# Substitutions in a nanobody directed at a Sel1 repeat protein

The starting design was a nanobody (VHH) of 120 residues, modelled against a Sel1 repeat family protein from Jiella, possibly a single domain of it.

Target: MDIQGFLASVENGGAYVEADLLVDLGMRAALGRDGGVDLVSAHMYFNLADRKGAAGAAVYRQDVAQQMTRAEIVQALKAARHWLSLH

Starting design: QVQLQESGGGLVQAGGSLRLSCAASGSTIRIYRMGWYRQAPGKQRELVAHSLTSSIVYYADSVKGRFTISRDNAKNTVYLQMNSLKPEDTAVYYCNADAARGPRRGLDYWGQGTQVTVSS

Predicted starting complex, target first:
């Protein structure tokens, strides 16, 4: 399921699908599969997935954080709050 | 700056297992996205697996469930555990280090390769 399908699923109450999709988005960002490594987005997606109860998401978030500066982590936390305000 | 040396290839019967190693020197693997690629005669090189961290990994569909990439930062080494080998896995296997971040992003380093031959 792509990001557009994810948003439609959230509107229709697909919470568990949401968490799994967020983990997948985090993995794509962390591995650079969609145009380069983006650790800020990866951290944000894993953070959001963890908040929704995806098993293992906290470990992934901590793993990418070890590769990030504190400024990047702050940026990722702000991005997660912004995302939550929109959804 | 990083030099990569693969080892552990060889001849194995179908259904068997091999463990490939990629020893890195000149720089820590911690800052690189590490990968394994393979190239069979007459075919293009294809991705087998990526690792950014010990838990953040990707596998090609053809090897998922049979191969495991791992890294040991203390030994500065990346591994590919290959189980349930098939004749189709026969190839030269290459280790790759790609800078994940910074001004040198997109620059990568390759080992010389190690031959894996799976007989039926």
């Amino acid at each position: 399921m792509d990001i557009q399908g994810f948003l439609a699923s959230v509107e229709n109450g697909g919470a568990y699908v949401e968490a799994d999709l967020l983990v997948d988005l985090g993995m794509r960002a962390a591995l650079g599969r969609d145009g380069g490594v983006d650790l800020v987005s990866a951290h944000m997606y894993f953070n959001l997935a963890d908040r929704k109860g995806a098993a293992g998401a906290a470990v992934y978030r901590q793993d990418v954080a070890q590769q990030m500066t504190r400024a990047e982590i702050v940026q990722a936390l702000k991005a997660a709050r912004h995302w939550l305000s929109l959804h | 700056q990083v030099q990569l040396q693969e080892s552990g290839g060889g001849l194995v019967q179908a259904g068997g297992s091999l463990r490939l190693s990629c020893a890195a020197s000149g720089s820590t693997i911690r800052i690189y996205r590490m990968g394994w690629y393979r190239q069979a005669p007459g075919k293009q090189r294809e991705l087998v697996a990526h690792s950014l961290t010990s838990s953040i990994v990707y596998y090609a569909d053809s090897v998922k469930g049979r191969f495991t990439i791992s890294r040991d930062n203390a030994k500065n080494t990346v591994y590919l555990q290959m189980n349930s080998l098939k004749p189709e896995d026969t190839a030269v296997y290459y280790c790759n280090a790609d800078a994940a971040r910074g001004p040198r992003r997109g620059l990568d380093y390759w080992g010389q390769g190690t031959q894996v031959t799976v007989s039926s």

Residues are numbered sequentially along each chain, not by an antibody scheme. All structures and effects came from comparing computer predictions, and none was measured.

The binder sat against a largely helical surface. In CDR1, Arg30 hydrogen-bonded through its backbone to target Gln67, and Arg33 to the backbone of target Leu31. In CDR2, Thr53 and Ser55 hydrogen-bonded to target Asp63, while Leu52, Ile56 and Tyr58 covered target Met27, Ala30, Leu31 and Arg33. In CDR3, Ala100 touched target Val37, and Arg101 formed a salt bridge with target Glu72. Each variant was built on, and compared with, the best design so far, called the baseline.

## 1. Y58M

Y58M, in CDR2, was predicted to be neutral, and the baseline stood. Binder Tyr58 had rested against target Arg33. Methionine kept that contact and also reached target Met27 and Leu31, as suits a flexible, nonpolar side chain. The broader contact brought no net gain, but the aromatic ring appeared dispensable.

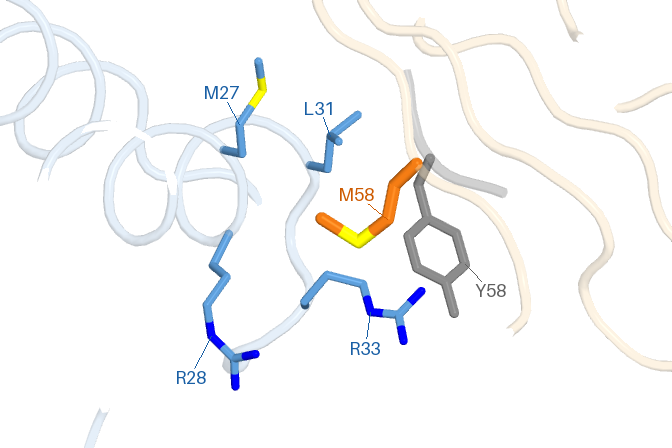
Y58M beside target Met27, Leu31 and Arg33, with the old side chain gray, the new one orange and target residues blue. Dashes in these pictures mark polar contacts in a single prediction; a bond that most other predictions lack is treated as absent in the text.

## 2. R30I, S54N, I56Y and R105W

The variant combining R30I, S54N, I56Y and R105W ranked worse and was discarded. It could not be placed reliably on the target. Binder Ile56 had fitted against target Met27, Ala30 and Leu31, where a larger tyrosine may have been crowded, although any of the four substitutions could have been responsible.

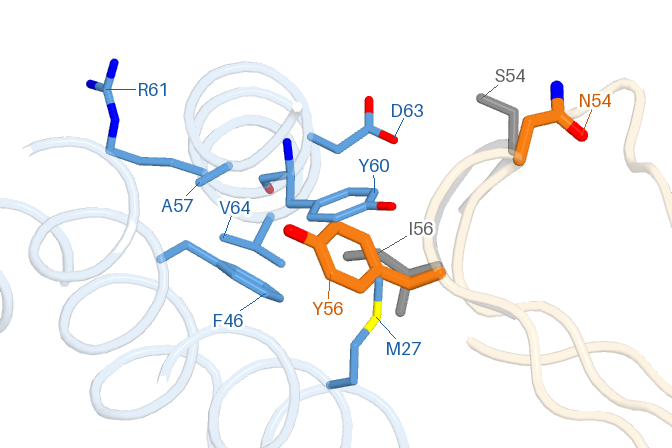
I56Y and S54N, overlaid on the baseline pose, with target Met27, Phe46, Tyr60 and Asp63.

## 3. T53R

T53R alone was predicted to impair binding, so threonine stayed. Binder Thr53 had lain against target Asp63 and hydrogen-bonded to it, whereas the arginine variant had no dependable pose. Arginine complements aspartate in charge, but was probably too long for a site served by a short hydroxyl side chain.

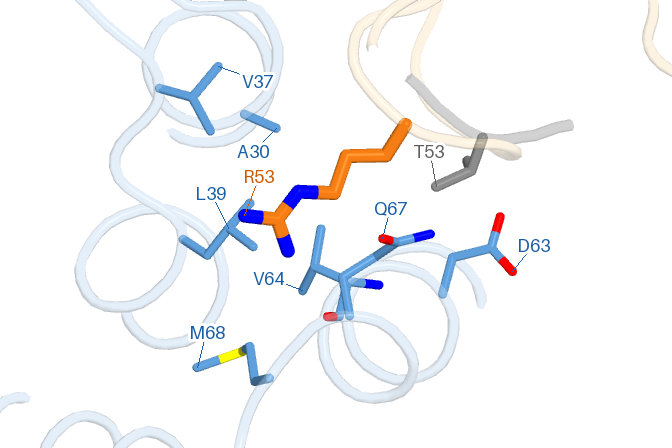
T53R, overlaid on the baseline pose, with target Asp63, Val64 and Gln67.

## 4. T53Y and S55V

Together, T53Y and S55V were expected to hurt, and neither was kept. Binder Thr53 and Ser55 had both hydrogen-bonded to target Asp63. Tyrosine holds its hydroxyl much farther from the backbone, and valine has none. Leaving the carboxylate short of partners could explain why the pose became uncertain.

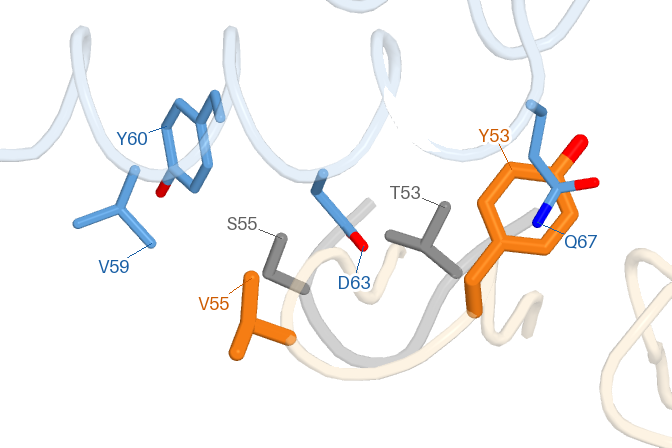
S55V and T53Y with target Val59, Tyr60, Asp63 and Gln67.

## 5. L52Y and Y58Q

The pair L52Y and Y58Q ranked worse, leaving the baseline unchanged. Binder Leu52 had touched target Ala30, and Tyr58 target Arg33, but no convincing arrangement emerged for the variant. Added bulk at position 52 or reduced nonpolar surface at position 58 may have been the cause.

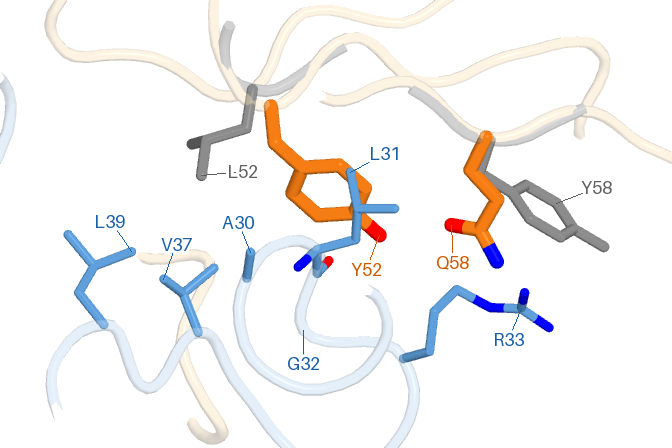
L52Y and Y58Q, overlaid on the baseline pose, with target Ala30, Leu31 and Arg33.

## 6. R30K, L52V, R101L and R105L

R30K, L52V, R101L and R105L were jointly predicted to be deleterious and were dropped. The complex was too uncertain to interpret. Leucine could not reproduce the salt bridge from binder Arg101 to target Glu72, and valine shortened the side chain facing target Ala30, but neither effect was isolated.

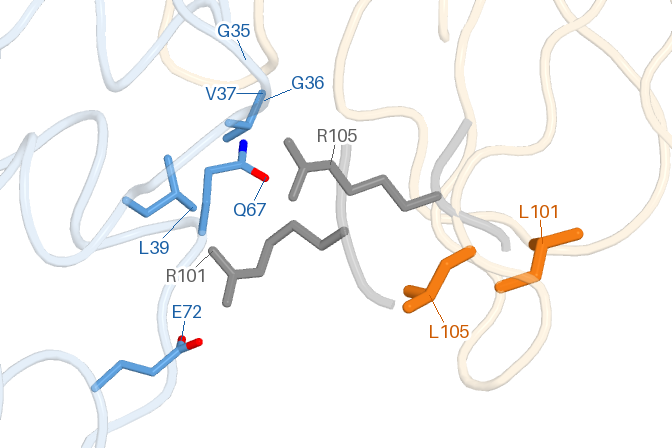
R101L and R105L, overlaid on the baseline pose, with target Val37, Leu39 and Glu72.

## 7. S55R and R101H

S55R with R101H was predicted to improve binding, and this variant became the baseline. Binder Ser55 had touched target Tyr60 and hydrogen-bonded to Asp63. Arginine formed a salt bridge with that aspartate and lay along both Val59 and Tyr60 of the target, using its charged tip and its hydrocarbon stem.

Binder His101 kept the contact with target Leu39, but exchanged the Glu72 salt bridge for a hydrogen bond to the backbone of target Gln67. Binder Ile56 lost touch with target Ala30. Arg55 offered the more obvious explanation for the gain, though the two substitutions were not tested separately.

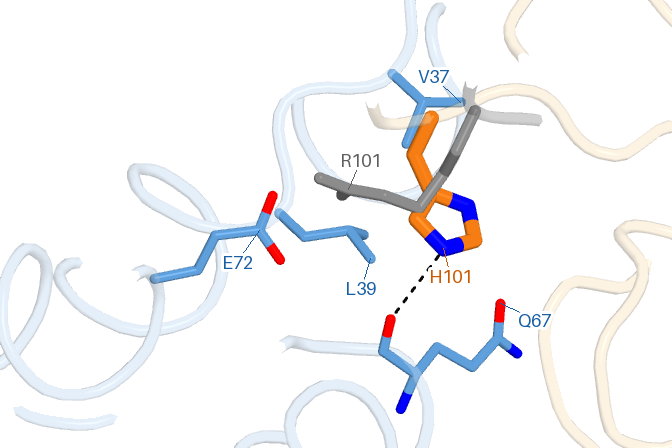
R101H with target Val37, Leu39, Gln67 and Glu72.

## 8. I31H, R55M, I56L and A100G

With I31H, R55M, I56L and A100G, the design ranked far worse and was set aside. No trustworthy pose remained. Methionine lacked the charge that paired binder Arg55 with target Asp63, and leucine reshaped the side chain that had met target Met27, Leu31, Phe46 and Tyr60. These seemed likelier causes than the changes at binder positions 31 and 100, which had made little or no contact.

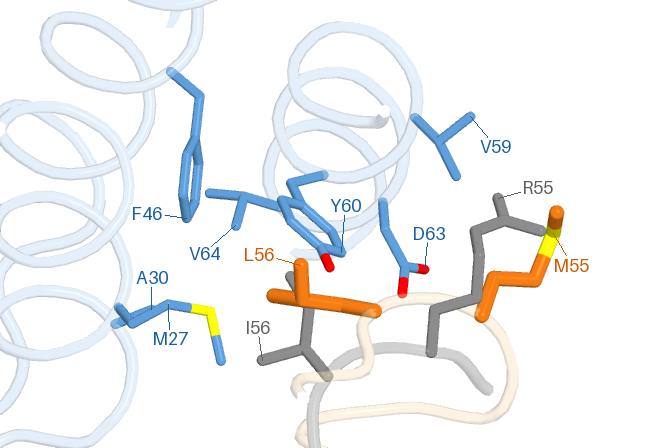
I56L and R55M with target Met27, Phe46, Tyr60 and Asp63.

## 9. H50M, D98L, H101K and L107D

The set H50M, D98L, H101K and L107D was predicted to be beneficial, and all four were carried forward. Binder His50 had only grazed target Leu31, whereas methionine settled against it. Binder Asp98 had lacked a stable partner, whereas leucine reached target Val37. Both substitutions brought nonpolar side chains to nonpolar surface, a plausible source of the gain.

Binder Lys101 lost the contacts histidine had made, and position 107 remained off the interface. Elsewhere, binder Arg30 came to rest against target Gln67, and binder Tyr32 against target Leu39.

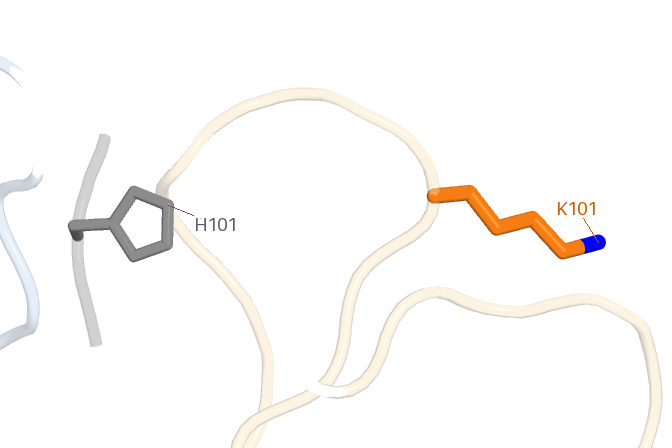
H101K, with the old binder overlaid on the new pose and no target residue close enough to draw.

## 10. R55G and R104G

R55G and R104G together were expected to hurt greatly, and the baseline was retained. Glycine removed the side chain joining binder position 55 to target Val59, Tyr60 and Asp63, and the placement became unreliable. Binder Arg104 had no lasting contact, so suspicion fell mainly on position 55, although two glycines could also have loosened the loops.

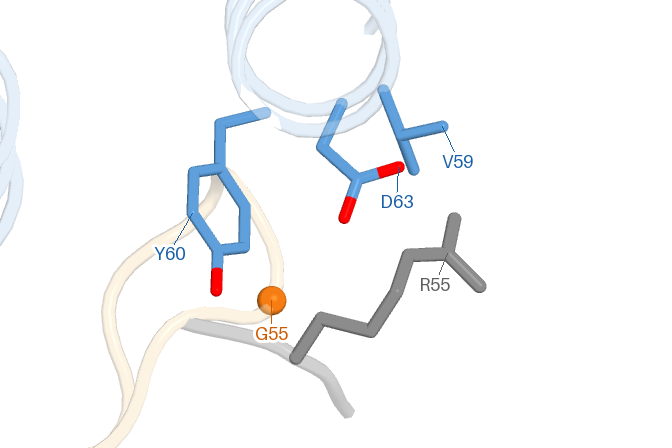
R55G, overlaid on the baseline pose, with target Val59, Tyr60 and Asp63.

## 11. T28N and R105S

The variant carrying T28N and R105S ranked better and became the baseline. Neither binder position touched the target consistently, before or after. Binder Ala100 gained contact with target Val37, while the newly acquired side-chain contacts of binder Arg30, Tyr32 and Leu98 disappeared. These shifts did not explain the improvement.

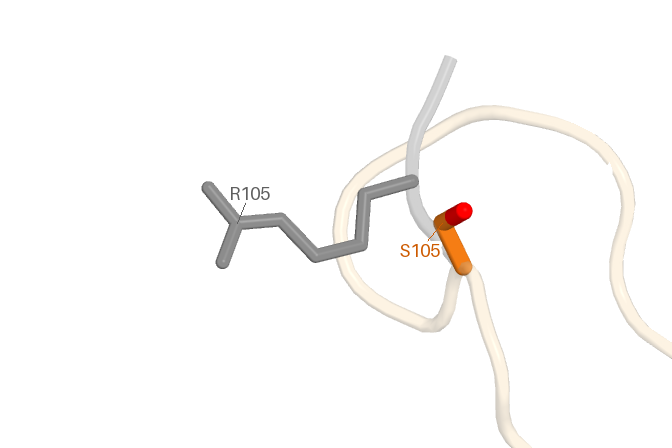
R105S, with no target residue close enough to draw.

## 12. I56P, V57A, Y58N and K101N

I56P, V57A, Y58N and K101N were predicted to impair binding severely and were not adopted. The variant found no well-defined position on the target. Three consecutive CDR2 residues had changed, including Ile56, which covered target Met27, Leu31 and Tyr60, and proline may have distorted their backbone. Asparagine also could not preserve the salt bridge that binder Lys101 made with target Glu72 in this baseline.

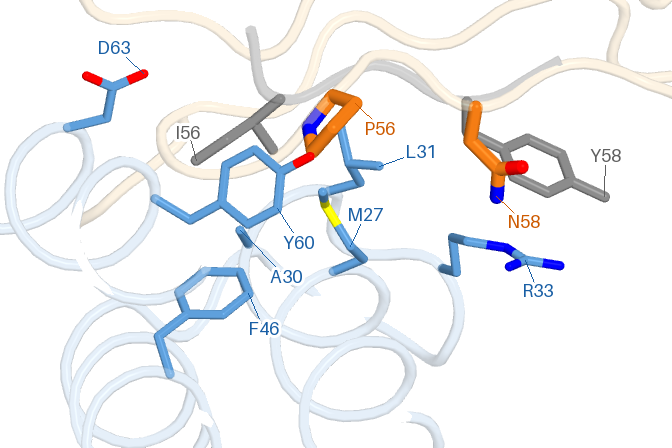
I56P and Y58N, overlaid on the baseline pose, with target Met27, Leu31, Arg33 and Tyr60.

## 13. A99Y

A99Y, in CDR3, ranked far worse, and alanine was kept. Binder Ala99 had made no persistent target contact, yet tyrosine left the pose unresolved. Lost contacts could not account for this; the large ring may instead have disturbed the loop's shape.

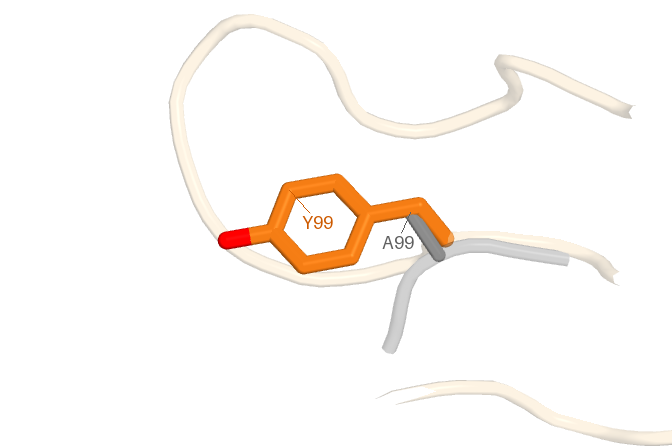
A99Y, overlaid on the baseline pose, with no target residue close enough to draw.

## 14. S51W

S51W was predicted to be strongly deleterious, so the baseline held. Binder Ser51 had only brushed target Leu31, but it lay between the contacting binder residues Met50 and Leu52. Tryptophan, which gave no credible pose, probably needed more room than this part of CDR2 allowed.

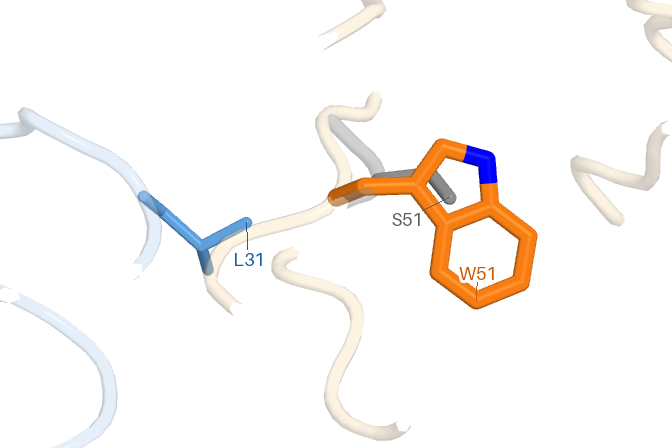
S51W, overlaid on the baseline pose, with target Leu31.

## 15. R33L and A100V

Combining R33L with A100V was expected to hurt substantially, and both were discarded. Binder Arg33 had hydrogen-bonded to the backbone of target Leu31 while touching Leu31 and Val37. Leucine kept only the nonpolar contact with Leu31, and binder Leu52 lost target Ala30.

Binder Val100 met target Val37 as alanine had, and binder Lys101 gained contacts with target Gln66 and Gln67. The loss of arginine's hydrogen bond and reach was therefore the likelier cause, though it was not isolated.

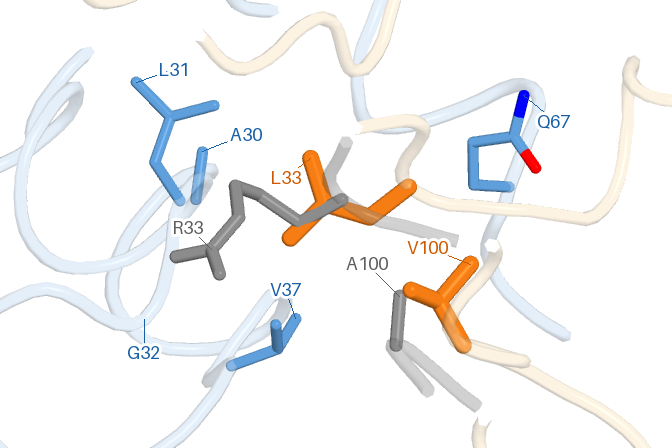
R33L and A100V with target Ala30, Leu31 and Val37.

## 16. S51G

S51G was predicted to improve binding and gave a new baseline. Like serine, glycine made only marginal contact with target Leu31, but binder Leu98 regained target Val37. Considered alongside the tryptophan variant, this suggested that minimal bulk or greater backbone freedom at position 51 helped the surrounding residues settle.

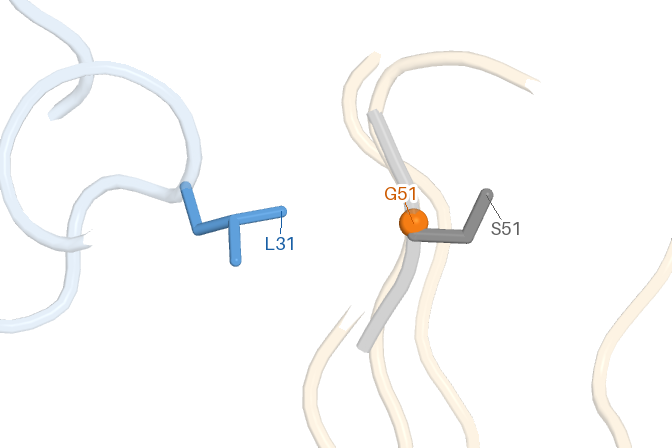
S51G with target Leu31.

## The final design and what the target favored

The S51G variant was the best overall, ranking far better than the start, with a confidently predicted interface. It carried T28N, H50M, S51G, S55R, D98L, R101K, R105S and L107D.

Final design: QVQLQESGGGLVQAGGSLRLSCAASGSNIRIYRMGWYRQAPGKQRELVAMGLTSRIVYYADSVKGRFTISRDNAKNTVYLQMNSLKPEDTAVYYCNALAAKGPRSGDDYWGQGTQVTVSS

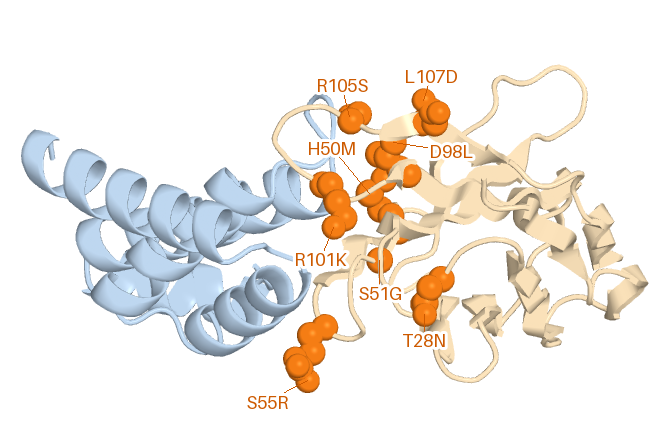
The final complex, with the target pale blue, the binder pale orange and side chains differing from the start as orange spheres.

The predictions favored two partners for target Asp63: a short hydrogen-bonding threonine at binder position 53, and an arginine at 55 that also covered target Val59 and Tyr60. They favored aliphatic binder residues, Met50, Leu52 and Ile56, over target Met27, Ala30 and Leu31, with Leu98 and Ala100 against target Val37. Binder Arg33 supplied a hydrogen bond to the backbone of target Leu31, and binder Arg30 one through its own backbone to target Gln67. Position 58 accepted tyrosine or methionine beside target Arg33, while a salt bridge from position 101 appeared optional.

Single substitutions argued most clearly against bulky side chains at binder positions 51, 53 and 99, with glycine preferred at 51. Combined substitutions argued, less directly, against nonpolar replacements for binder Arg33 or Arg55, glycine at 55, and reshaping Ile56.